Client: What is the target?

Consultant: It is a Chloroherpeton thalassium protein annotated as developmental myosin heavy chain neonatal-like, possibly just one domain of it. The site is a largely hydrophobic helical surface bordered by charged residues.

Client: I am starting from a 94-residue minibinder.

Target: MILGKMQETNTSLQPKNRNQGISKDVAKKQLTRLSNQIDKLVEEVKQLREEKKALQGEISRLSEQVAIASKELVQTESLVKKVIDFCESSHLLDEFPPVIFTHEEKLLIRQRITQVLERIDIELQRL

Starting binder: SKERKLLLAIIKFVLVFAKAKAAGGEDEELEDELEALAEEVAEISDEDLKELVKKMSPGGKKDFIDFMEDMKDLAEGMPQIQATAERIIKIAKQ

How do they fit together?

Consultant: The binder mainly uses helices 1 and 4, which cover target Leu79, Val83 and Phe86, with helix 1 reaching across to Leu117 and Glu123. All structures and outcomes here come from computation, without experimental testing.

Client: What do V53A and G60H do?

Consultant: Predicted binding is essentially unchanged, so the start remains the working design. Binder position 53, in helix 3, makes no steady target contact with either residue. In helix 4, Gly60 only grazes target Phe86, whereas histidine lies against Ser89 and Ser90 and hydrogen-bonds to the Ser89 backbone, without evident benefit.

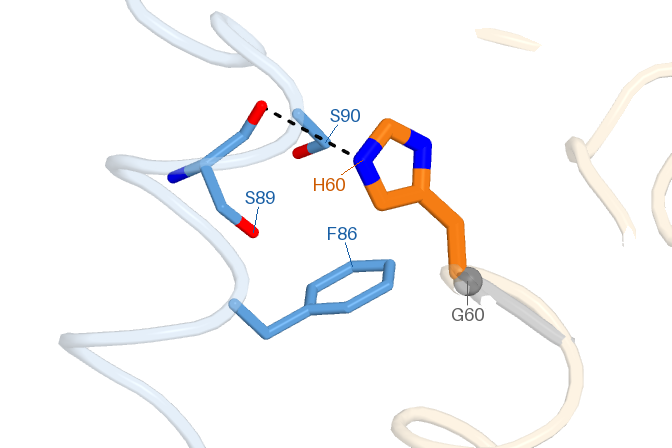
G60H beside target Phe86, Ser89 and Ser90, with the old side chain gray, the new one orange and target residues blue. These views use one predicted model apiece and draw its polar contacts as dashes; the text follows the consensus of the predictions, so the two can differ.

Client: How about S1V with D70W?

Consultant: The calculation strongly disfavors them and finds no reliable pose. Ser1, at the binder's tip, hardly reaches target Leu127, while Asp70 in helix 4 forms a salt bridge with target Lys82. Trading that charge for a bulky ring could be costly, though the swaps are not separated.

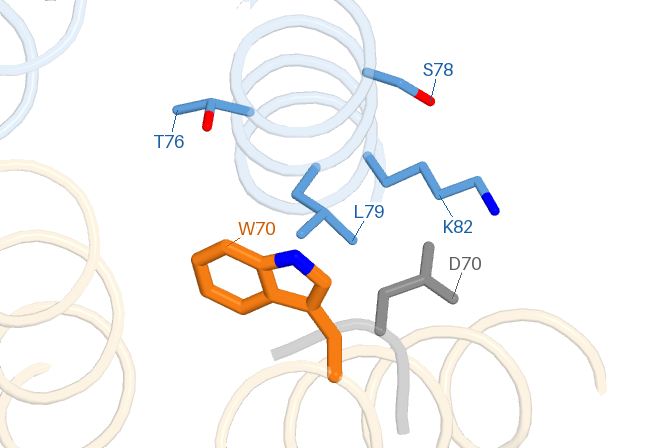
D70W with target Thr76, Ser78, Leu79 and Lys82.

Client: And L7Y with D70E?

Consultant: Predicted affinity is much lower, again without a dependable pose. Binder Leu7, in helix 1, rests on target Phe86 and Leu92, where tyrosine may be too large or polar. Glutamate keeps the charge facing Lys82 but lengthens the side chain, so retaining that charge is not enough to save this pair.

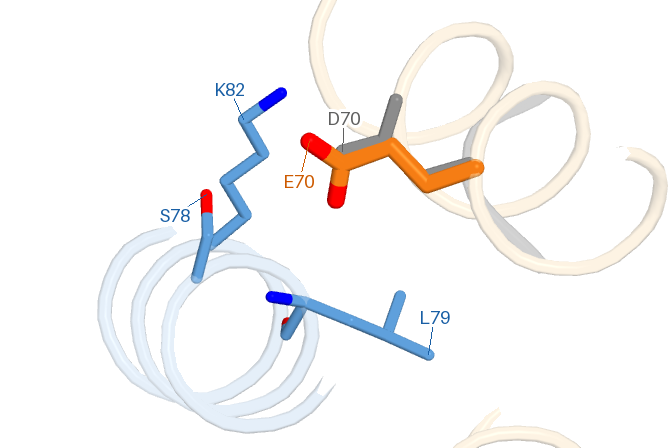
D70E laid onto the earlier pose, near target Ser78, Leu79 and Lys82.

Client: What happens with D66L and F67T?

Consultant: The modelled interaction gets much weaker. In binder helix 4, Asp66 pairs with target Lys82, and Phe67 packs against Lys82, Val83 and Phe86. Leucine cannot form the salt bridge, and the small threonine only skims the surface. The pose shifts, and binder Arg4 loses target Glu123. Lost charge pairing and lost packing probably both matter.

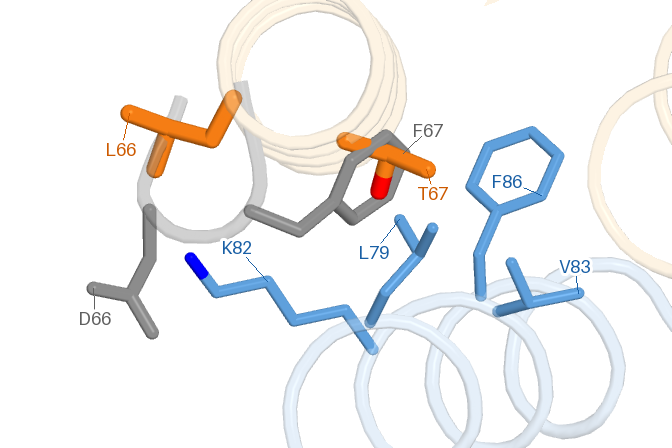
F67T and D66L with target Leu79, Lys82, Val83 and Phe86.

Client: What about L7I and L74F?

Consultant: Predicted binding is sharply reduced, and the placement becomes uncertain. Binder Leu7 sits on target Phe86 and Leu92, and Leu74, in helix 4, on Gln75 and Leu79. Both replacements are hydrophobic, so shape may be the issue: isoleucine branches nearer the backbone, and phenylalanine needs more room.

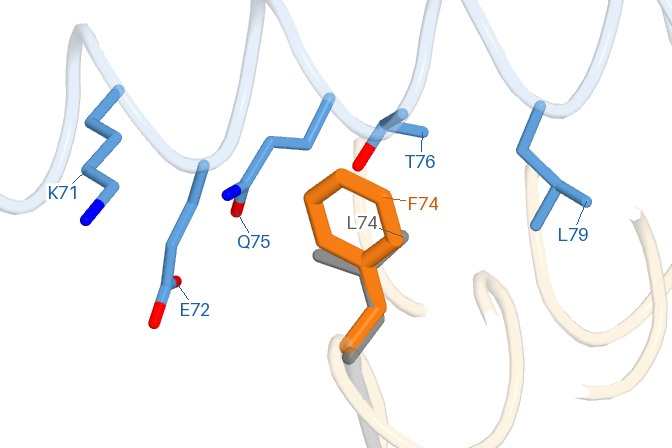
L74F laid onto the earlier pose, near target Gln75, Thr76 and Leu79.

Client: How do V14R and F67Y fare?

Consultant: They are heavily disfavored by the calculation, with no trustworthy pose. Binder Val14, in helix 1, touches target Leu79, and Phe67 covers Val83 and Phe86. Adding a charge and a hydroxyl to this oily patch could bury polar groups without partners.

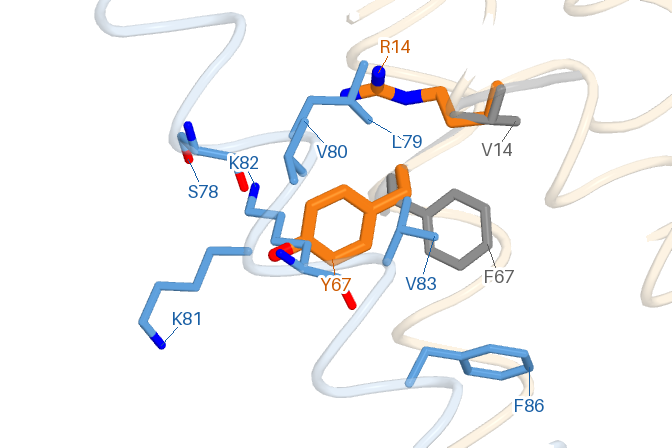
F67Y and V14R laid onto the earlier pose, near target Leu79, Lys82, Val83 and Phe86.

Client: And R4N with L15N?

Consultant: Predicted affinity is far lower, and no clear pose emerges. In binder helix 1, Arg4 forms a salt bridge with target Glu123 and a hydrogen bond to the Leu92 backbone, while Leu15 packs on Val83, Val116 and Leu117. Short, polar asparagine is presumably a poor substitute for either.

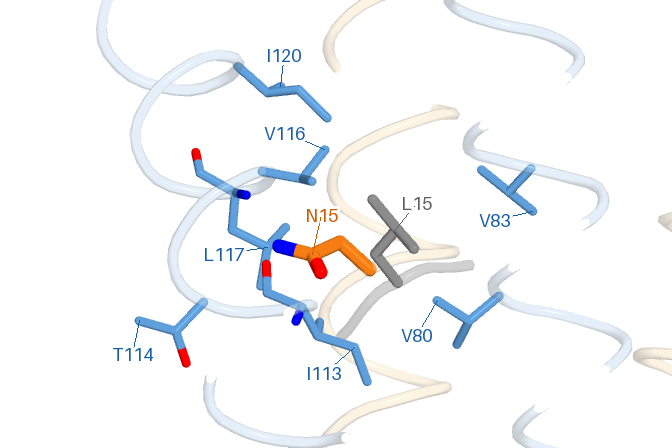
L15N laid onto the earlier pose, near target Val83, Val116 and Leu117.

Client: What comes of I11K and F67M?

Consultant: The modelled interaction weakens greatly. Binder Ile11, in helix 1, nestles among target Val83, Phe86, Cys87 and Ile120; lysine keeps only Phe86 and Cys87. Met67 retains Val83 and Phe86 but gives up Lys82. The pose shifts and Arg4 loses its earlier partners, perhaps because a charge fits badly in the hydrophobic center.

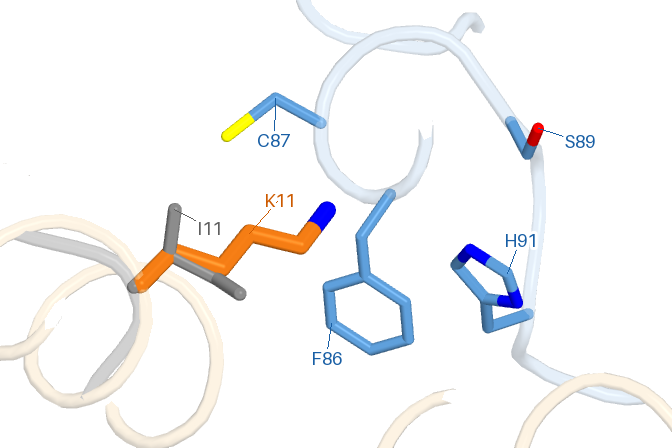
I11K near target Phe86, Cys87, Ser89 and His91, with the old binder laid onto the new pose.

Client: How about L52M and I89V?

Consultant: Predicted binding stays about level, and the start is still the working design. These binder positions, in helices 3 and 5, have no steady target contact before or after, and both stay hydrophobic.

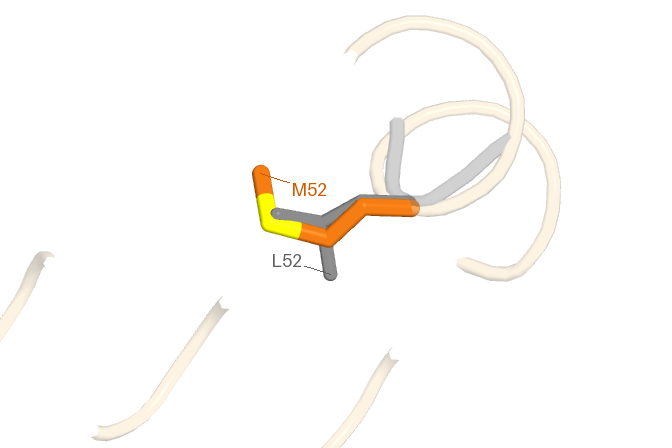
L52M, with no target residue near enough to draw.

Client: What do K19Q and T84V do?

Consultant: Predicted binding is improved, and this becomes the working design. In binder helix 1, Lys19 lies against target Arg110 and Ile113 and hydrogen-bonds to Thr114. Gln19 instead hydrogen-bonds to Arg112 and packs on Val116. The pose shifts, with binder Arg4 leaving Leu92 and Glu123 for Ile100, Phe101 and a salt bridge with Glu105. Neutral glutamine plausibly suits this arginine-rich area better. Position 84, in helix 5, has no steady target contact either way, but could contribute indirectly.

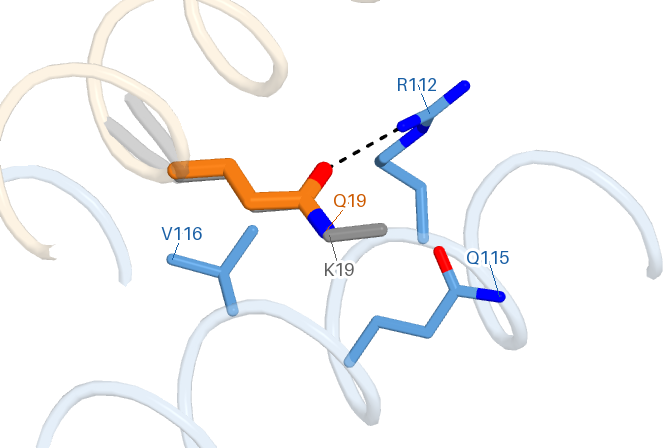
K19Q near target Arg112, Gln115 and Val116, with the old binder laid onto the new pose.

Client: And L8F with L74I?

Consultant: Predicted affinity hardly moves, so neither is kept. Binder Leu8, in helix 1, now packs on target Phe101, Glu105 and Ile109, and phenylalanine adds Leu108. Ile74 keeps leucine's contacts with Gln75 and Leu79. Binder Lys21 loses its salt bridge to Glu72, possibly offsetting the extra packing.

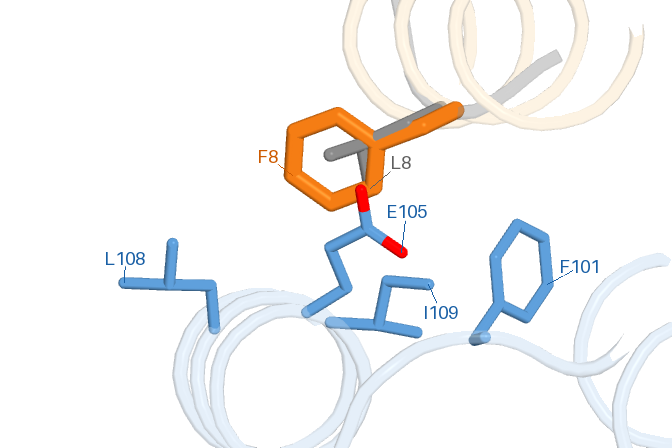
L8F with target Phe101, Glu105, Leu108 and Ile109.

Client: What about A9K and Q19K?

Consultant: The calculation disfavors them. Binder Ala9, in helix 1, has no steady target contact, and lysine merely brushes Leu124. Restored Lys19 trades Arg112 and Val116 for Ile113 and Thr114, and the pose shifts, returning Arg4 to Glu123. Since Val84 is still present, this suggests position 19 steers the pose, although A9K clouds the comparison.

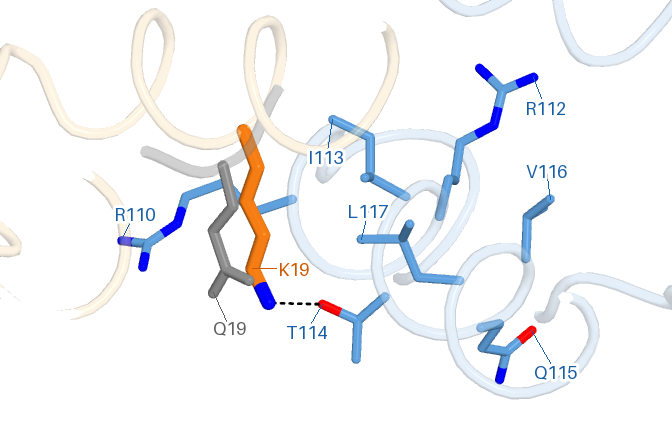
Q19K with target Arg112, Ile113, Thr114 and Val116.

Client: How do R4K and A18I fare?

Consultant: Predicted affinity is lower. Binder Lys4 keeps arginine's links to target Phe101 and Glu105, adds Val99, and hydrogen-bonds to the Ile100 backbone instead of packing on that residue. Further along helix 1, Ile18 presses on Thr76, Leu79, Val80 and Val116, which alanine scarcely reaches. However, binder Val14 and Phe17 lose Leu79, and Val16 loses Arg112, so the added bulk may prop the helix away.

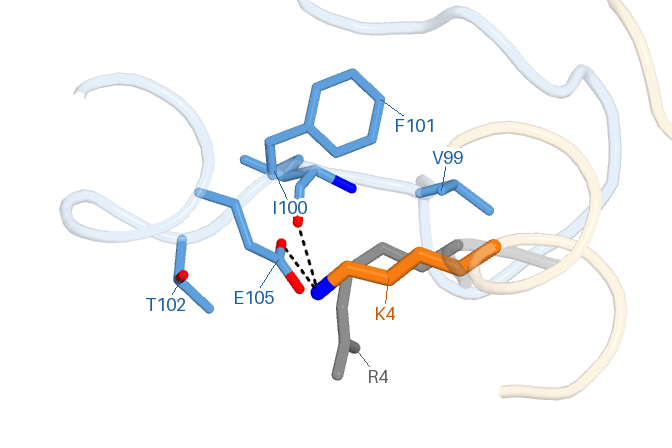
R4K with target Val99, Ile100, Phe101 and Glu105.

Client: And S57W with L74Q?

Consultant: The modelled interaction is about as strong as before, and the working design stands. Ser57, in a binder loop, lightly touches target His91 and Leu92; tryptophan finds no steady contact. Gln74 preserves packing on Gln75 and Leu79 and hydrogen-bonds to Thr76 and the Gln75 backbone, so this edge seems to accept a polar residue. Elsewhere, binder Ile11 exchanges Val83 and Cys87 for Phe101.

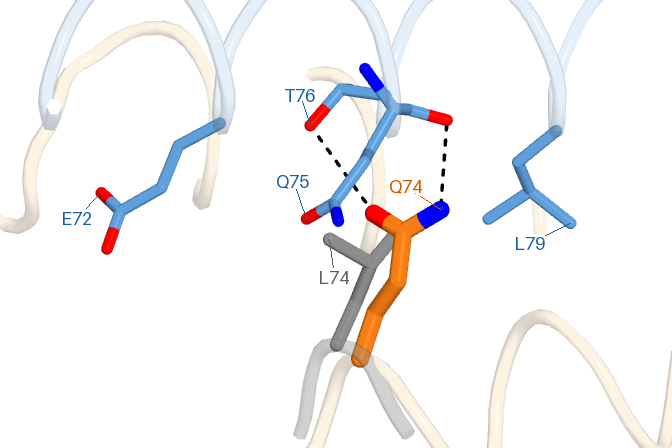
L74Q with target Glu72, Gln75, Thr76 and Leu79.

Client: What happens with K12L and I81T?

Consultant: The modelled interaction gets stronger, and both swaps join the working design. Binder Lys12, in helix 1, just reaches target Arg112, whereas leucine packs on Leu108. Replacing a like-charge approach with a hydrophobic contact is a reasonable explanation. Position 81, in helix 5, makes no steady target contact with either residue, but its share is not isolated.

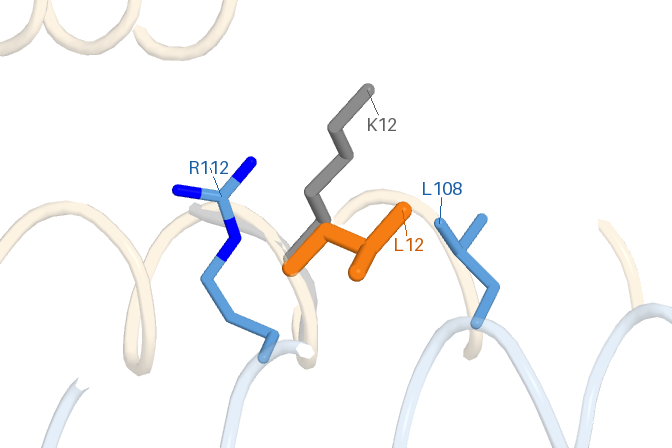
K12L with target Leu108 and Arg112.

Client: How about A22K and F67M?

Consultant: Predicted binding is reduced. Binder Ala22, in helix 1, touches target Ile120; lysine adds Leu73, Thr76 and Arg119, bringing positive charges together. Met67 keeps Val83 and Phe86 but loses phenylalanine's hold on Leu79 and Lys82, and binder Asp66 loses its Lys82 salt bridge. Both variants containing methionine here suggest the ring matters, though each carries another swap.

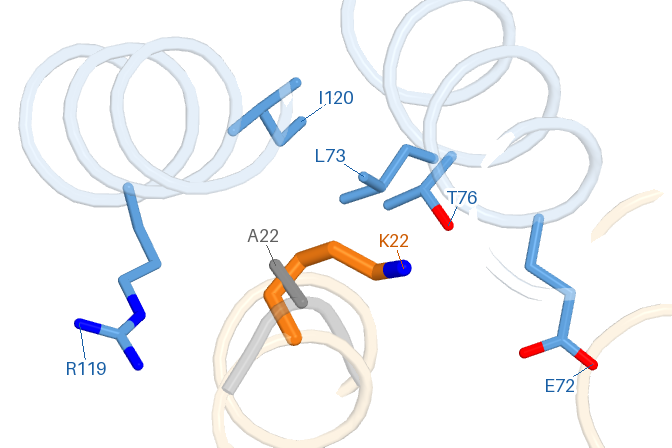
A22K with target Leu73, Thr76, Arg119 and Ile120.

Client: And G60H with E86D?

Consultant: Predicted affinity is roughly the same, so neither is adopted. Binder Gly60 skims target Phe86, His91 and Leu92, while histidine again packs on Ser89 and Ser90 and bonds to the Ser89 backbone. Binder Ile11 meanwhile loses Val83 and Phe86, perhaps cancelling any gain. Binder position 86, in helix 5, has no steady target contact before or after.

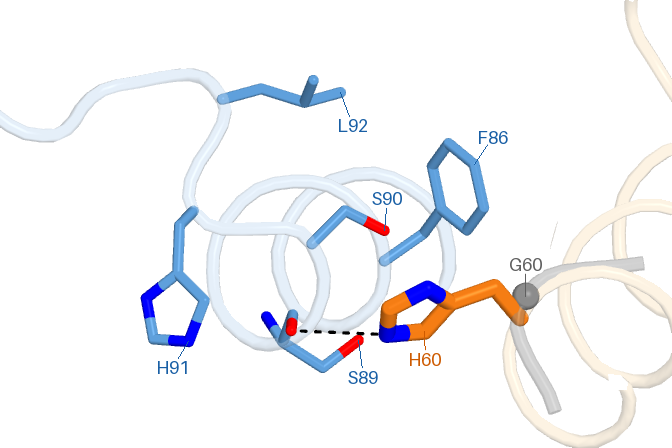
G60H with target Phe86, Ser89, Ser90, His91 and Leu92.

Client: What do V14D and K55P do?

Consultant: The calculation strongly disfavors the pair, leaving the pose unresolved. Binder Val14 packs on target Leu79, an unlikely home for aspartate's charge. Lys55, in helix 3, shares a backbone hydrogen bond with target Asp94, which proline could upset by distorting the helix. Either swap might be responsible.

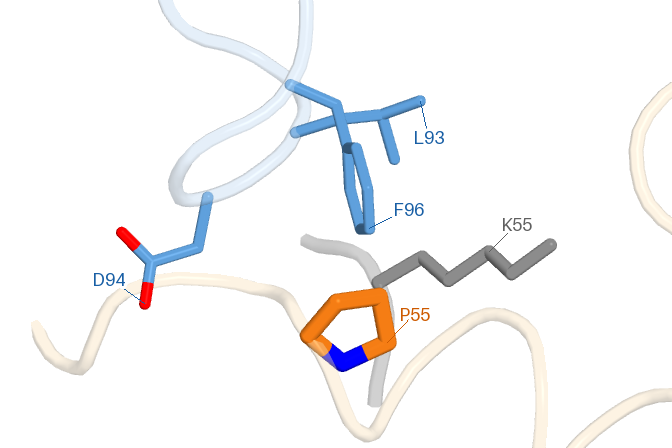
K55P laid onto the earlier pose, near target Leu93, Asp94 and Phe96.

Client: Which design is best overall?

Consultant: The one carrying K12L, K19Q, I81T and T84V. Its predicted binding is improved over the start, and its interface is modelled with confidence.

Final binder: SKERKLLLAIILFVLVFAQAKAAGGEDEELEDELEALAEEVAEISDEDLKELVKKMSPGGKKDFIDFMEDMKDLAEGMPQTQAVAERIIKIAKQ

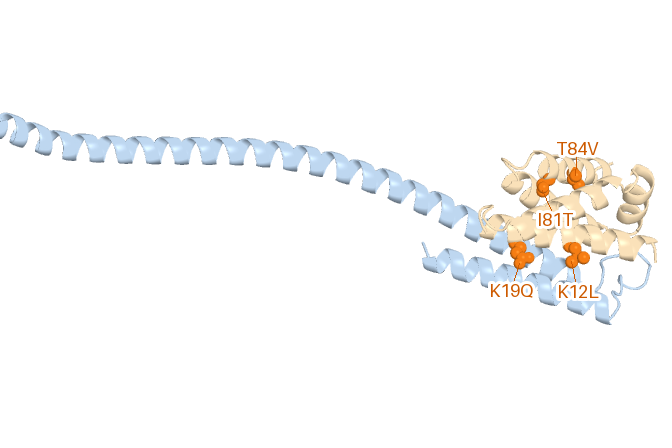
The final complex, with the target pale blue, the binder pale orange and side chains differing from the start as orange spheres.

Client: So what does this target want from a binder?

Consultant: The predictions favor a hydrophobic center, with binder Leu7, Ile11, Val14, Leu15 and Phe67 covering target Leu79, Val83, Phe86 and their neighbors. Around it, they favor aspartates at 66 and 70 facing Lys82, arginine at 4 facing Glu105, leucine at 12 against Leu108, and neutral glutamine at 19 beside Arg112. Position 8 accepts leucine or phenylalanine, 60 glycine or histidine, and 74 leucine, isoleucine or glutamine.

They argue against charged or polar swaps in the center, replacing the ring at 67, bulk at 18 or 22, positive charges near the target's arginines, and proline at 55. Because the swaps come in pairs, each preference is an inference, and extra contacts alone do not guarantee higher predicted affinity.